# A Minibinder on the Strand Edge of a CIA30 Family Protein

The surface covered here belongs to a CIA30 family protein from Thalassotalea. It consists of an exposed β-strand, a hydrophobic patch beside a short helix, and a neighbouring stretch of sheet bordered by acidic side chains. The binder has 63 residues. All structures and binding effects described here are computed, and none has been measured.

Target sequence: MNALMKLAACILLFTLTLEARVQANEMKTVAFSDVDELQKWLVVSDTVMGGVSHGQFLLEDNNGIFFGVLSLENNGGFASIRRLFSGPVSEPAAKISIRVKGDGGRFQFRVRTNRNFDGYAYQVSFNTIENEWVTLYFEPEDFIATYRGMVLNNVPALDFSDIEQIGFLISEKQQGEFALHIHTIKFLQQ

Starting binder sequence: MSKKKYFLFSYEGVQYFAEVDENNEFYDEPDAPGILYFYAKNSDGDVVFARLNRETKILKVLQ

Structure prediction before any mutation:
Amino acid sequence: MNALMKLAACILLFTLTLEARVQANEMKTVAFSDVDELQKWLVVSDTVMGGVSHGQFLLEDNNGIFFGVLSLENNGGFASIRRLFSGPVSEPAAKISIRVKGDGGRFQFRVRTNRNFDGYAYQVSFNTIENEWVTLYFEPEDFIATYRGMVLNNVPALDFSDIEQIGFLISEKQQGEFALHIHTIKFLQQ
Amino acid sequence: MSKKKYFLFSYEGVQYFAEVDENNEFYDEPDAPGILYFYAKNSDGDVVFARLNRETKILKVLQ
């Protein structure tokens, strides 16, 4: 290998390692630039228990839009979307950020450390200001574990590397139209 | 320059997916803007016809 080829290999390796270092702070990003992302999500509403709330998830202009109408009829009152990973995130993350625009309502960001459809979730609630983009940051200790509306105190401490599902939910008797625009969800090293 | 919209919804416990662009949007009622009609399919390839009112945010599957 002559000196020019060795120099080119060193330059290529250096540029590759620099690109890797720039990406290290942002370990995993969920974004809505590709229709393949939308197909990893599910819409789950209170119809699974006999309710009549409407929920839809739309991909438009590089955003996911979670919208619909909550109804309290038939002991209902929730709508949600869930995203499944092919397995645990497995990378250590200190924070999760979400970049969202709401309608003034109060939403939950929820995570699960398994792929079970009916299991407890770790959740954190956040308020929104109508038509205003915000970036929110969460740490594991911000979440509480719940199962079917009941707070659980005897579950493992949340580790973001164990996450296998993420999602958003609206409830709390917020009857009527709702909308949440979602730009990105990021798992961050710090 | 057609912008595509992609919808996900649940109907009778089944997830449905639709791709909708400007050429597939219709009005059946001239005084009801924001109404979208589209076909959606599930993972088994079954097809439904849906009506979404974007103002009320209500989606109905039609027969």

The binder's first strand pairs with the target's exposed strand, Y6 and L8 forming backbone hydrogen bonds with target L59 and F57, respectively. Binder L8 and F17 face the hydrophobic patch, while K3, R54 and K57 form salt bridges with target D61, E60 and E177. Each step makes substitutions in the reference, the best design so far, and is judged against it.

## 1. S10E + A18G + E55N

Binder S10 rests against target V43, A18 has no lasting target contact, and E55 grazes target E177. The predicted effect of these substitutions is weaker binding, so the reference stands.

E10 keeps the V43 contact and hydrogen-bonds to target S45 and T47, but binder L59 loses its backbone bond to target H54. G18 and N55 add no contacts. Glycine may destabilize the binder's second strand, although its effect is not isolated.

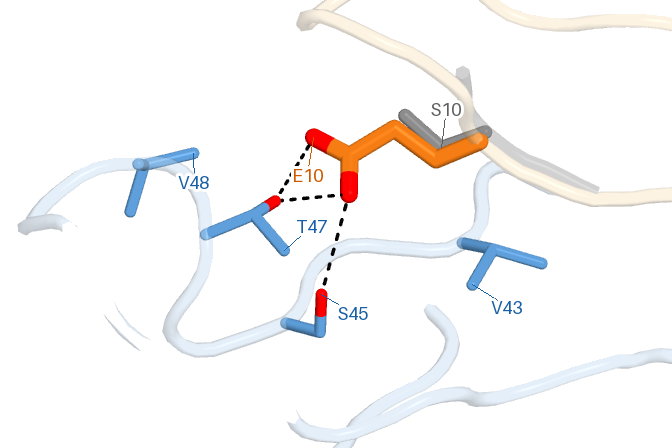
S10E beside target V43, S45 and T47, with the old side chain gray, the new one orange and target residues blue. Dashes in these pictures mark polar contacts in a single prediction; the discussion ignores those that don't recur across predictions.

## 2. K5R + S10E + E55N

Binder K5 lies against target L58, with S10 on V43 and E55 at the fringe of E177. Following these substitutions, the complex is predicted to be about equally stable, and the reference is unchanged.

R5 adds a salt bridge with target E60, and E10 again bonds to T47. Such exposed polar contacts may gain little over contact with water. The contrast with step 1 could reflect restoring A18, adding R5, or both.

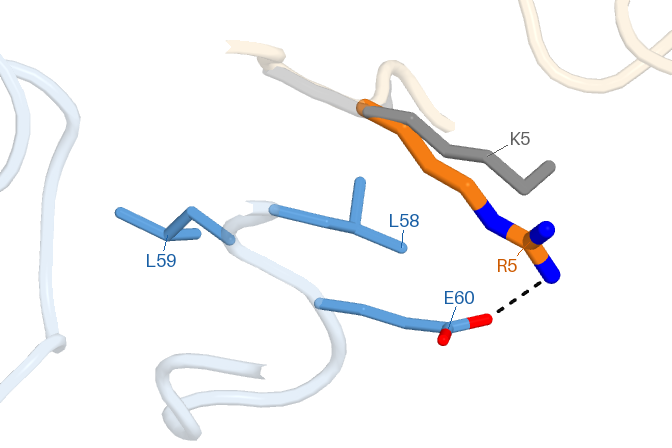
K5R beside target L58, L59 and E60.

## 3. F7L

Binder F7, between the two residues that pair with the target's backbone, leans on target L58. For F7L, the model expects binding to rise sharply, and the variant becomes the reference.

L7 touches both L58 and F67 of the target, although binder K5 leaves L58 and L8 loses its packing against F57. A smaller, more adaptable hydrophobic side chain probably fits this site better than a rigid ring.

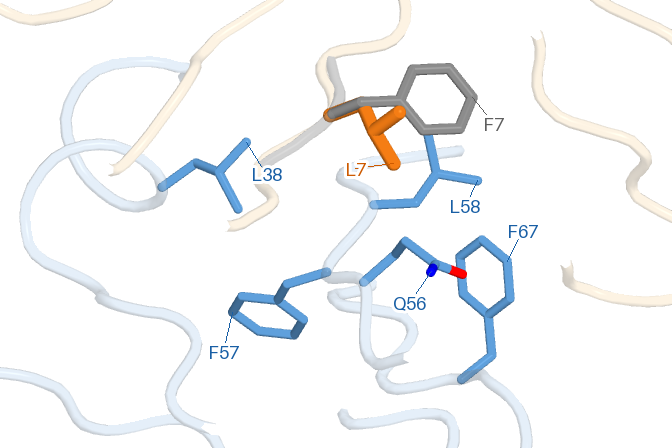
F7L among target Q56, F57, L58 and F67.

## 4. K5R + S10E + F17L

In this reference, binder K5 already pairs with target E60. S10 meets V43, and F17 covers target V35, L38 and Q39. Predicted binding improves after these substitutions, and all three are carried forward.

R5 preserves the salt bridge, E10 adds a hydrogen bond to T47, and L17 covers the same three residues as the ring did. F17L is a plausible contributor, since the other two brought no net gain in step 2, but that design differed at positions 7 and 55, so credit stays with the group.

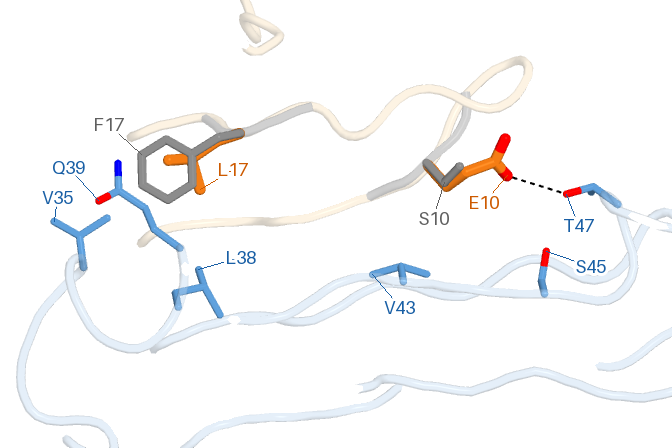
F17L and S10E beside target V35, L38, Q39, V43, S45 and T47.

## 5. L7N + F9I

Binder L7 sits against target L58 and F67, while F9 only skims V43, G55 and Q56. The expected effect is that binding gets much weaker, and the reference stays.

The binder can no longer be placed reliably, so its contacts are unknown. A polar amide is probably a poor partner for L58 and F67, though F9I may share responsibility.

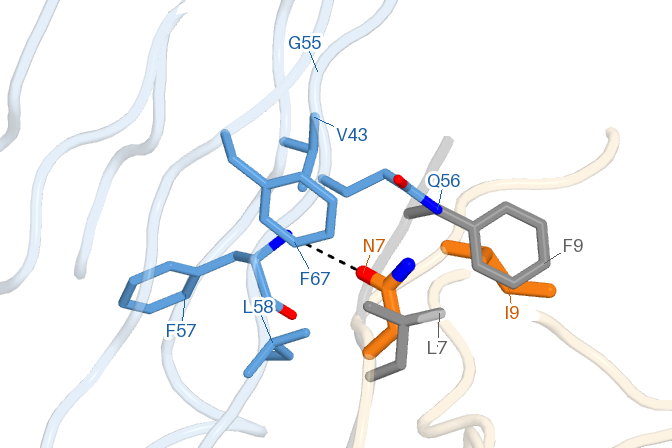
L7N and F9I near target V43, Q56, L58 and F67.

## 6. L7R

Here the leucine touching target L58 and F67 is changed alone. Following L7R, the modelled complex is far less stable, and leucine is retained.

No dependable binding arrangement emerges. Arginine is bulky and charged, and presumably costly to confine against two nonpolar side chains. This one position is enough to upset the predicted interface.

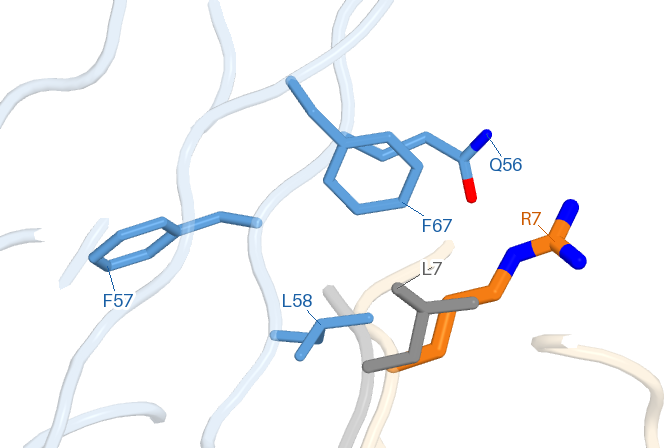
L7R beside target Q56, F57, L58 and F67.

## 7. Y6F + L8F + T56F

Binder Y6 touches target V35 and L59, and L8 nestles among L38, W41, L42 and V43. T56 brushes target V69 and E177. For this combination, the model expects binding to fall steeply, and the reference is kept.

The binder's position becomes uncertain. A ring at position 8 may crowd its site and disturb strand pairing, but the lost Y6 hydroxyl and the added bulk at 56 cannot be excluded.

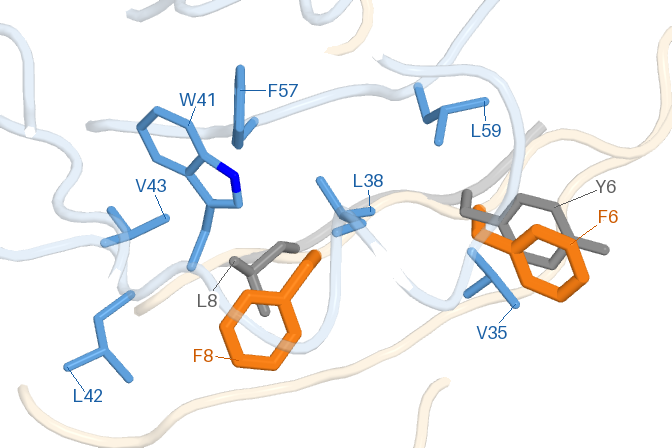
L8F and Y6F, laid onto the earlier design's pose, near target V35, L38, W41, V43 and L59.

## 8. F9P + L17F + L59A

Binder F9 lightly touches target V43, G55 and Q56, L17 covers V35, L38 and Q39, and L59 rests on Q56. Predicted binding deteriorates greatly, and none of the substitutions is kept.

The model finds no convincing placement. Proline is the chief suspect, since it lacks a backbone NH and would distort the pairing strand, whereas phenylalanine at 17 was accommodated in earlier designs. The role of L59A is unresolved.

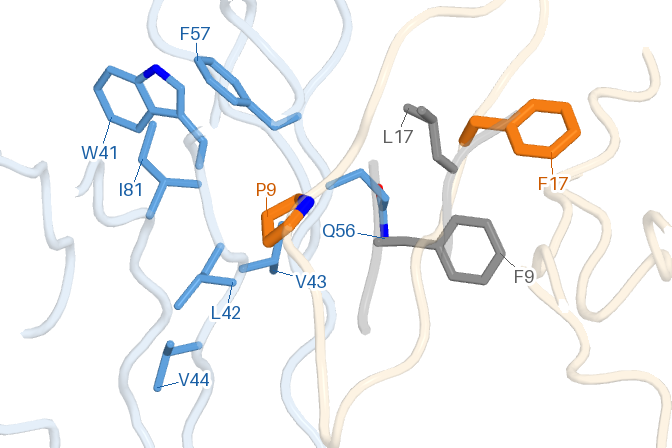
F9P and L17F, laid onto the earlier design's pose, with target W41, L42, V43, Q56 and F57.

## 9. L17Q

Binder L17 lies across V35, L38 and Q39 of the target helix. The predicted effect of L17Q is much weaker binding, so leucine remains.

Q17 retains only a faint contact with Q39, and binder L8 loses target L42 and V43. Binder L59 regains its backbone bond to H54, evidently too little to compensate. Position 17 seems to need a nonpolar side chain, both to cover the helix and to support L8.

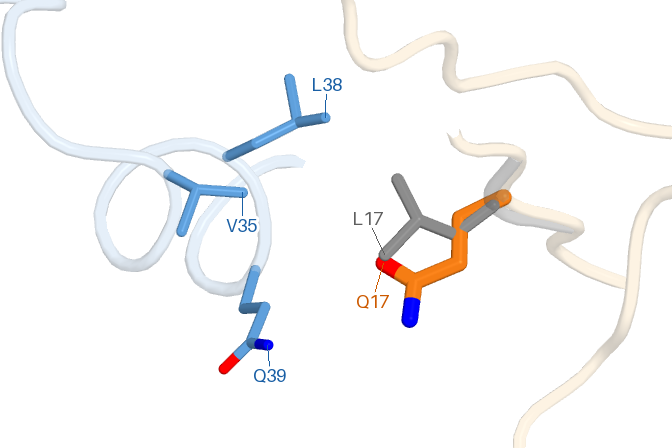
L17Q beside target V35, L38 and Q39.

## 10. L7W + R54W + L59H

Binder L7 contacts target L58 and F67, R54 pairs with E60, and L59 touches Q56. Following these substitutions, the computed complex is much less stable, and the reference stands.

New contacts do form: W7 extends to Q56, W54 meets F67, and H59 touches H54 and hydrogen-bonds to Q56. However, both salt bridges to target E60 disappear, binder L52 leaves F67, and K57 leaves F178. The larger rings appear to displace established interactions.

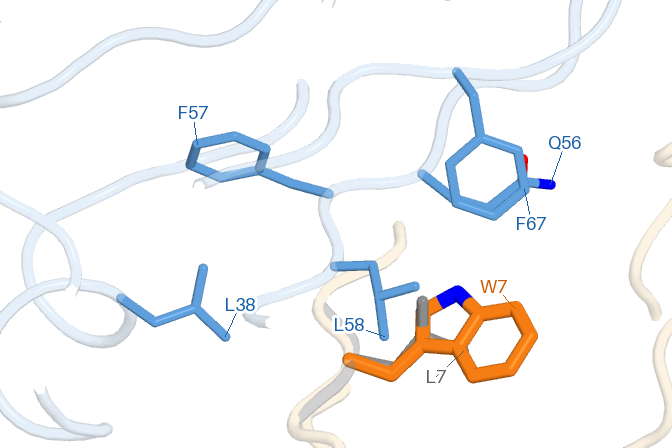
L7W among target Q56, F57, L58 and F67.

## 11. L59P

Binder L59, in the fifth strand, rests against target Q56. For L59P, the model expects a large fall in binding, and the substitution is dropped.

P59 has no persistent target contact. Binder R5 and L7 pick up L58 and Q56, but L52 and K57 both lose target F67, and R54 loses its salt bridge. Proline probably deforms the strand and shifts this flank of the binder.

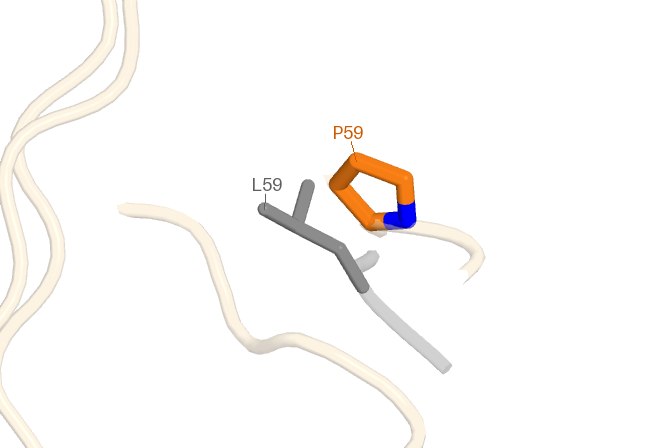
L59P, with the old binder laid onto the new pose and no target residue close enough to draw.

## 12. L8V

Binder L8 touches target L38, W41, L42 and V43 while its backbone bonds to F57. Predicted binding deteriorates after L8V, and the reference is unchanged.

V8 preserves the backbone bond, but its side chain reaches only L38. Valine suits a β-strand, yet seems too short to fill this hydrophobic site.

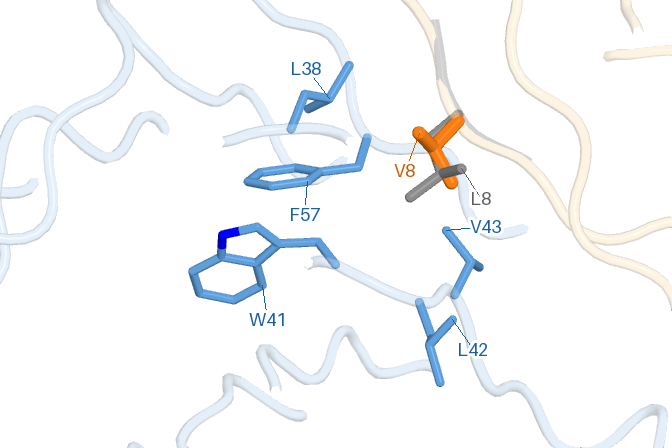
L8V among target L38, W41, L42, V43 and F57.

## 13. L8Y + K57G

Binder L8 occupies that same site, while K57 stretches along target F67, G68 and F178 and forms a salt bridge with E177. The computed effect is far weaker binding, and neither substitution is adopted.

The binding geometry is left undetermined. Tyrosine may be too large and polar for the site, while glycine removes both the charge and the hydrocarbon stem of lysine. Either could explain the result.

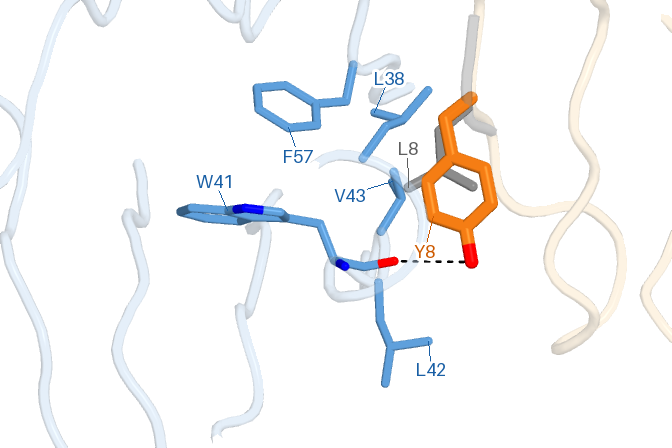
L8Y among target L38, W41, L42, V43 and F57.

## 14. K3L + E10D + L52Y

Binder K3 only grazes target D61 in this reference, E10 touches V43 and bonds to T47, and L52 meets F67. Following these substitutions, the complex is predicted to be far less stable, so the reference holds.

L3 remains peripheral, and the shorter D10 loses the T47 bond. Y52 still touches F67, but binder K57 loses F67 and G68, and R54 loses E60. Despite small gains at binder L7 and I58, the pattern suggests that tyrosine crowds its neighbours, though it is not tested alone.

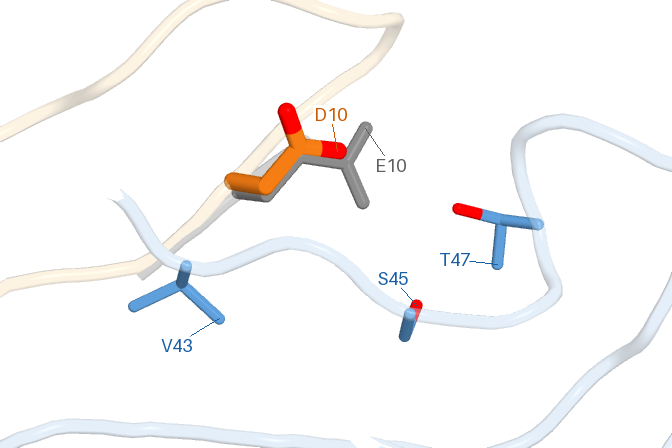
E10D beside target V43, S45 and T47.

## 15. P30G + I35V

Neither P30, in a binder loop, nor I35, in its third strand, has a lasting contact with the target. For this pair, the model expects binding to rise, and the variant becomes the reference.

G30 and V35 also stay clear of the target, so contacts do not explain the gain. A freer loop or altered packing within the binder may be responsible.

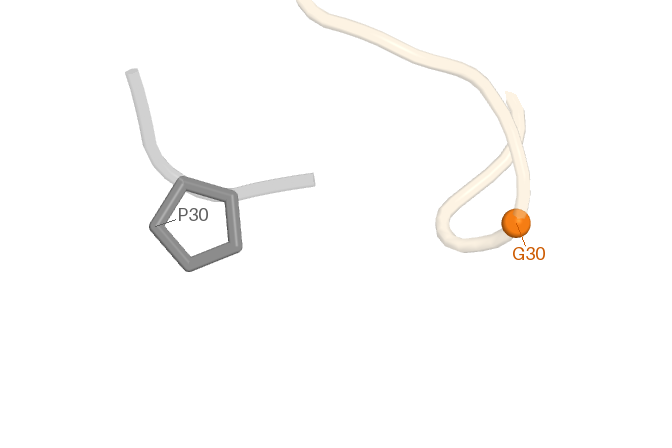
P30G, with the old binder laid onto the new pose and no target residue close enough to draw.

## 16. Y6W + E55G + L59M

Binder Y6 touches target V35 and L59, and E55 skims E177. Binder L59 rests on Q56 and, in this reference, bonds to H54 through its backbone. Predicted binding deteriorates markedly, and the reference is retained.

W6 keeps its backbone bond and the V35 contact but no longer packs against target L59. M59 preserves leucine's contacts, and G55 remains marginal. Binder F9, E10 and K57 gain contacts, while R54 loses its salt bridge. A poorly fitting indole or a loosened loop could account for the decline.

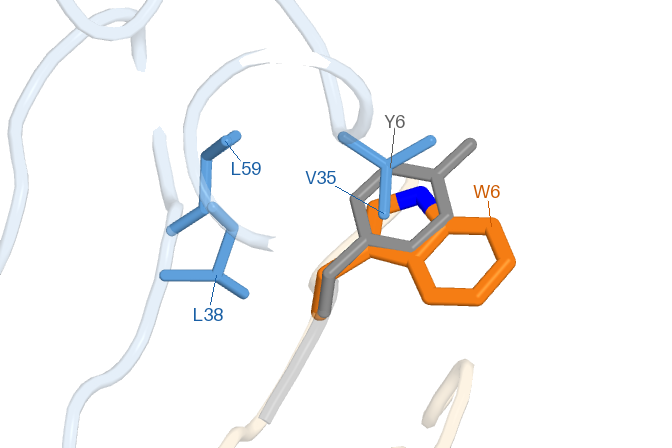
Y6W beside target V35, L38 and L59.

## What the target wants from a binder

The best design is that of step 15, which differs from the start by K5R + F7L + S10E + F17L + P30G + I35V. It is predicted to bind far better, with a confidently modelled interface.

Final binder sequence: MSKKRYLLFEYEGVQYLAEVDENNEFYDEGDAPGVLYFYAKNSDGDVVFARLNRETKILKVLQ

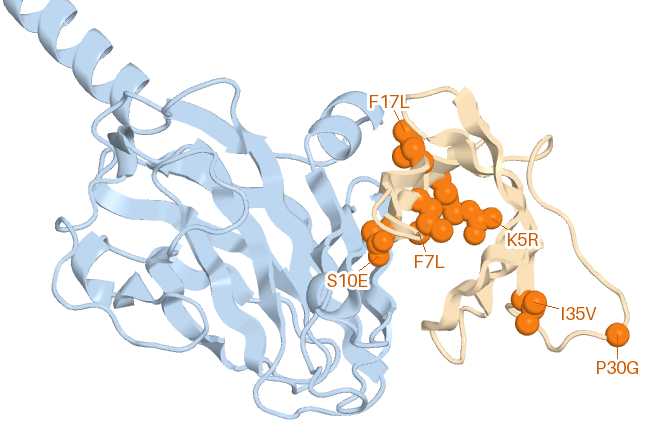
The whole final complex, with the target pale blue, the binder pale orange and side chains that differ from the start as orange spheres.

The predictions favor a regular binder strand, paired through positions 6 and 8 with target L59 and F57, and medium-sized hydrophobic side chains around it. The clearest preferences are leucine at 7 against target L58 and F67, leucine at 8 among L38, W41, L42 and V43, and a nonpolar residue at 17 against the helix. Binder Y6, L52 and L59 extend the packing.

At the rim, the favored design sets K3, R5, R54 and K57 against target D61, E60 and E177, while E10 reaches T47 and Q15 bonds to the backbone of V43. The individual worth of these polar contacts is less certain.

The predictions argue against charge at 7, a polar side chain at 17, a shortened one at 8 and proline at 59. Proline at 9 and larger aromatics at 6, 7, 8, 52 and 54 also look unfavorable, though they are seen only alongside other substitutions.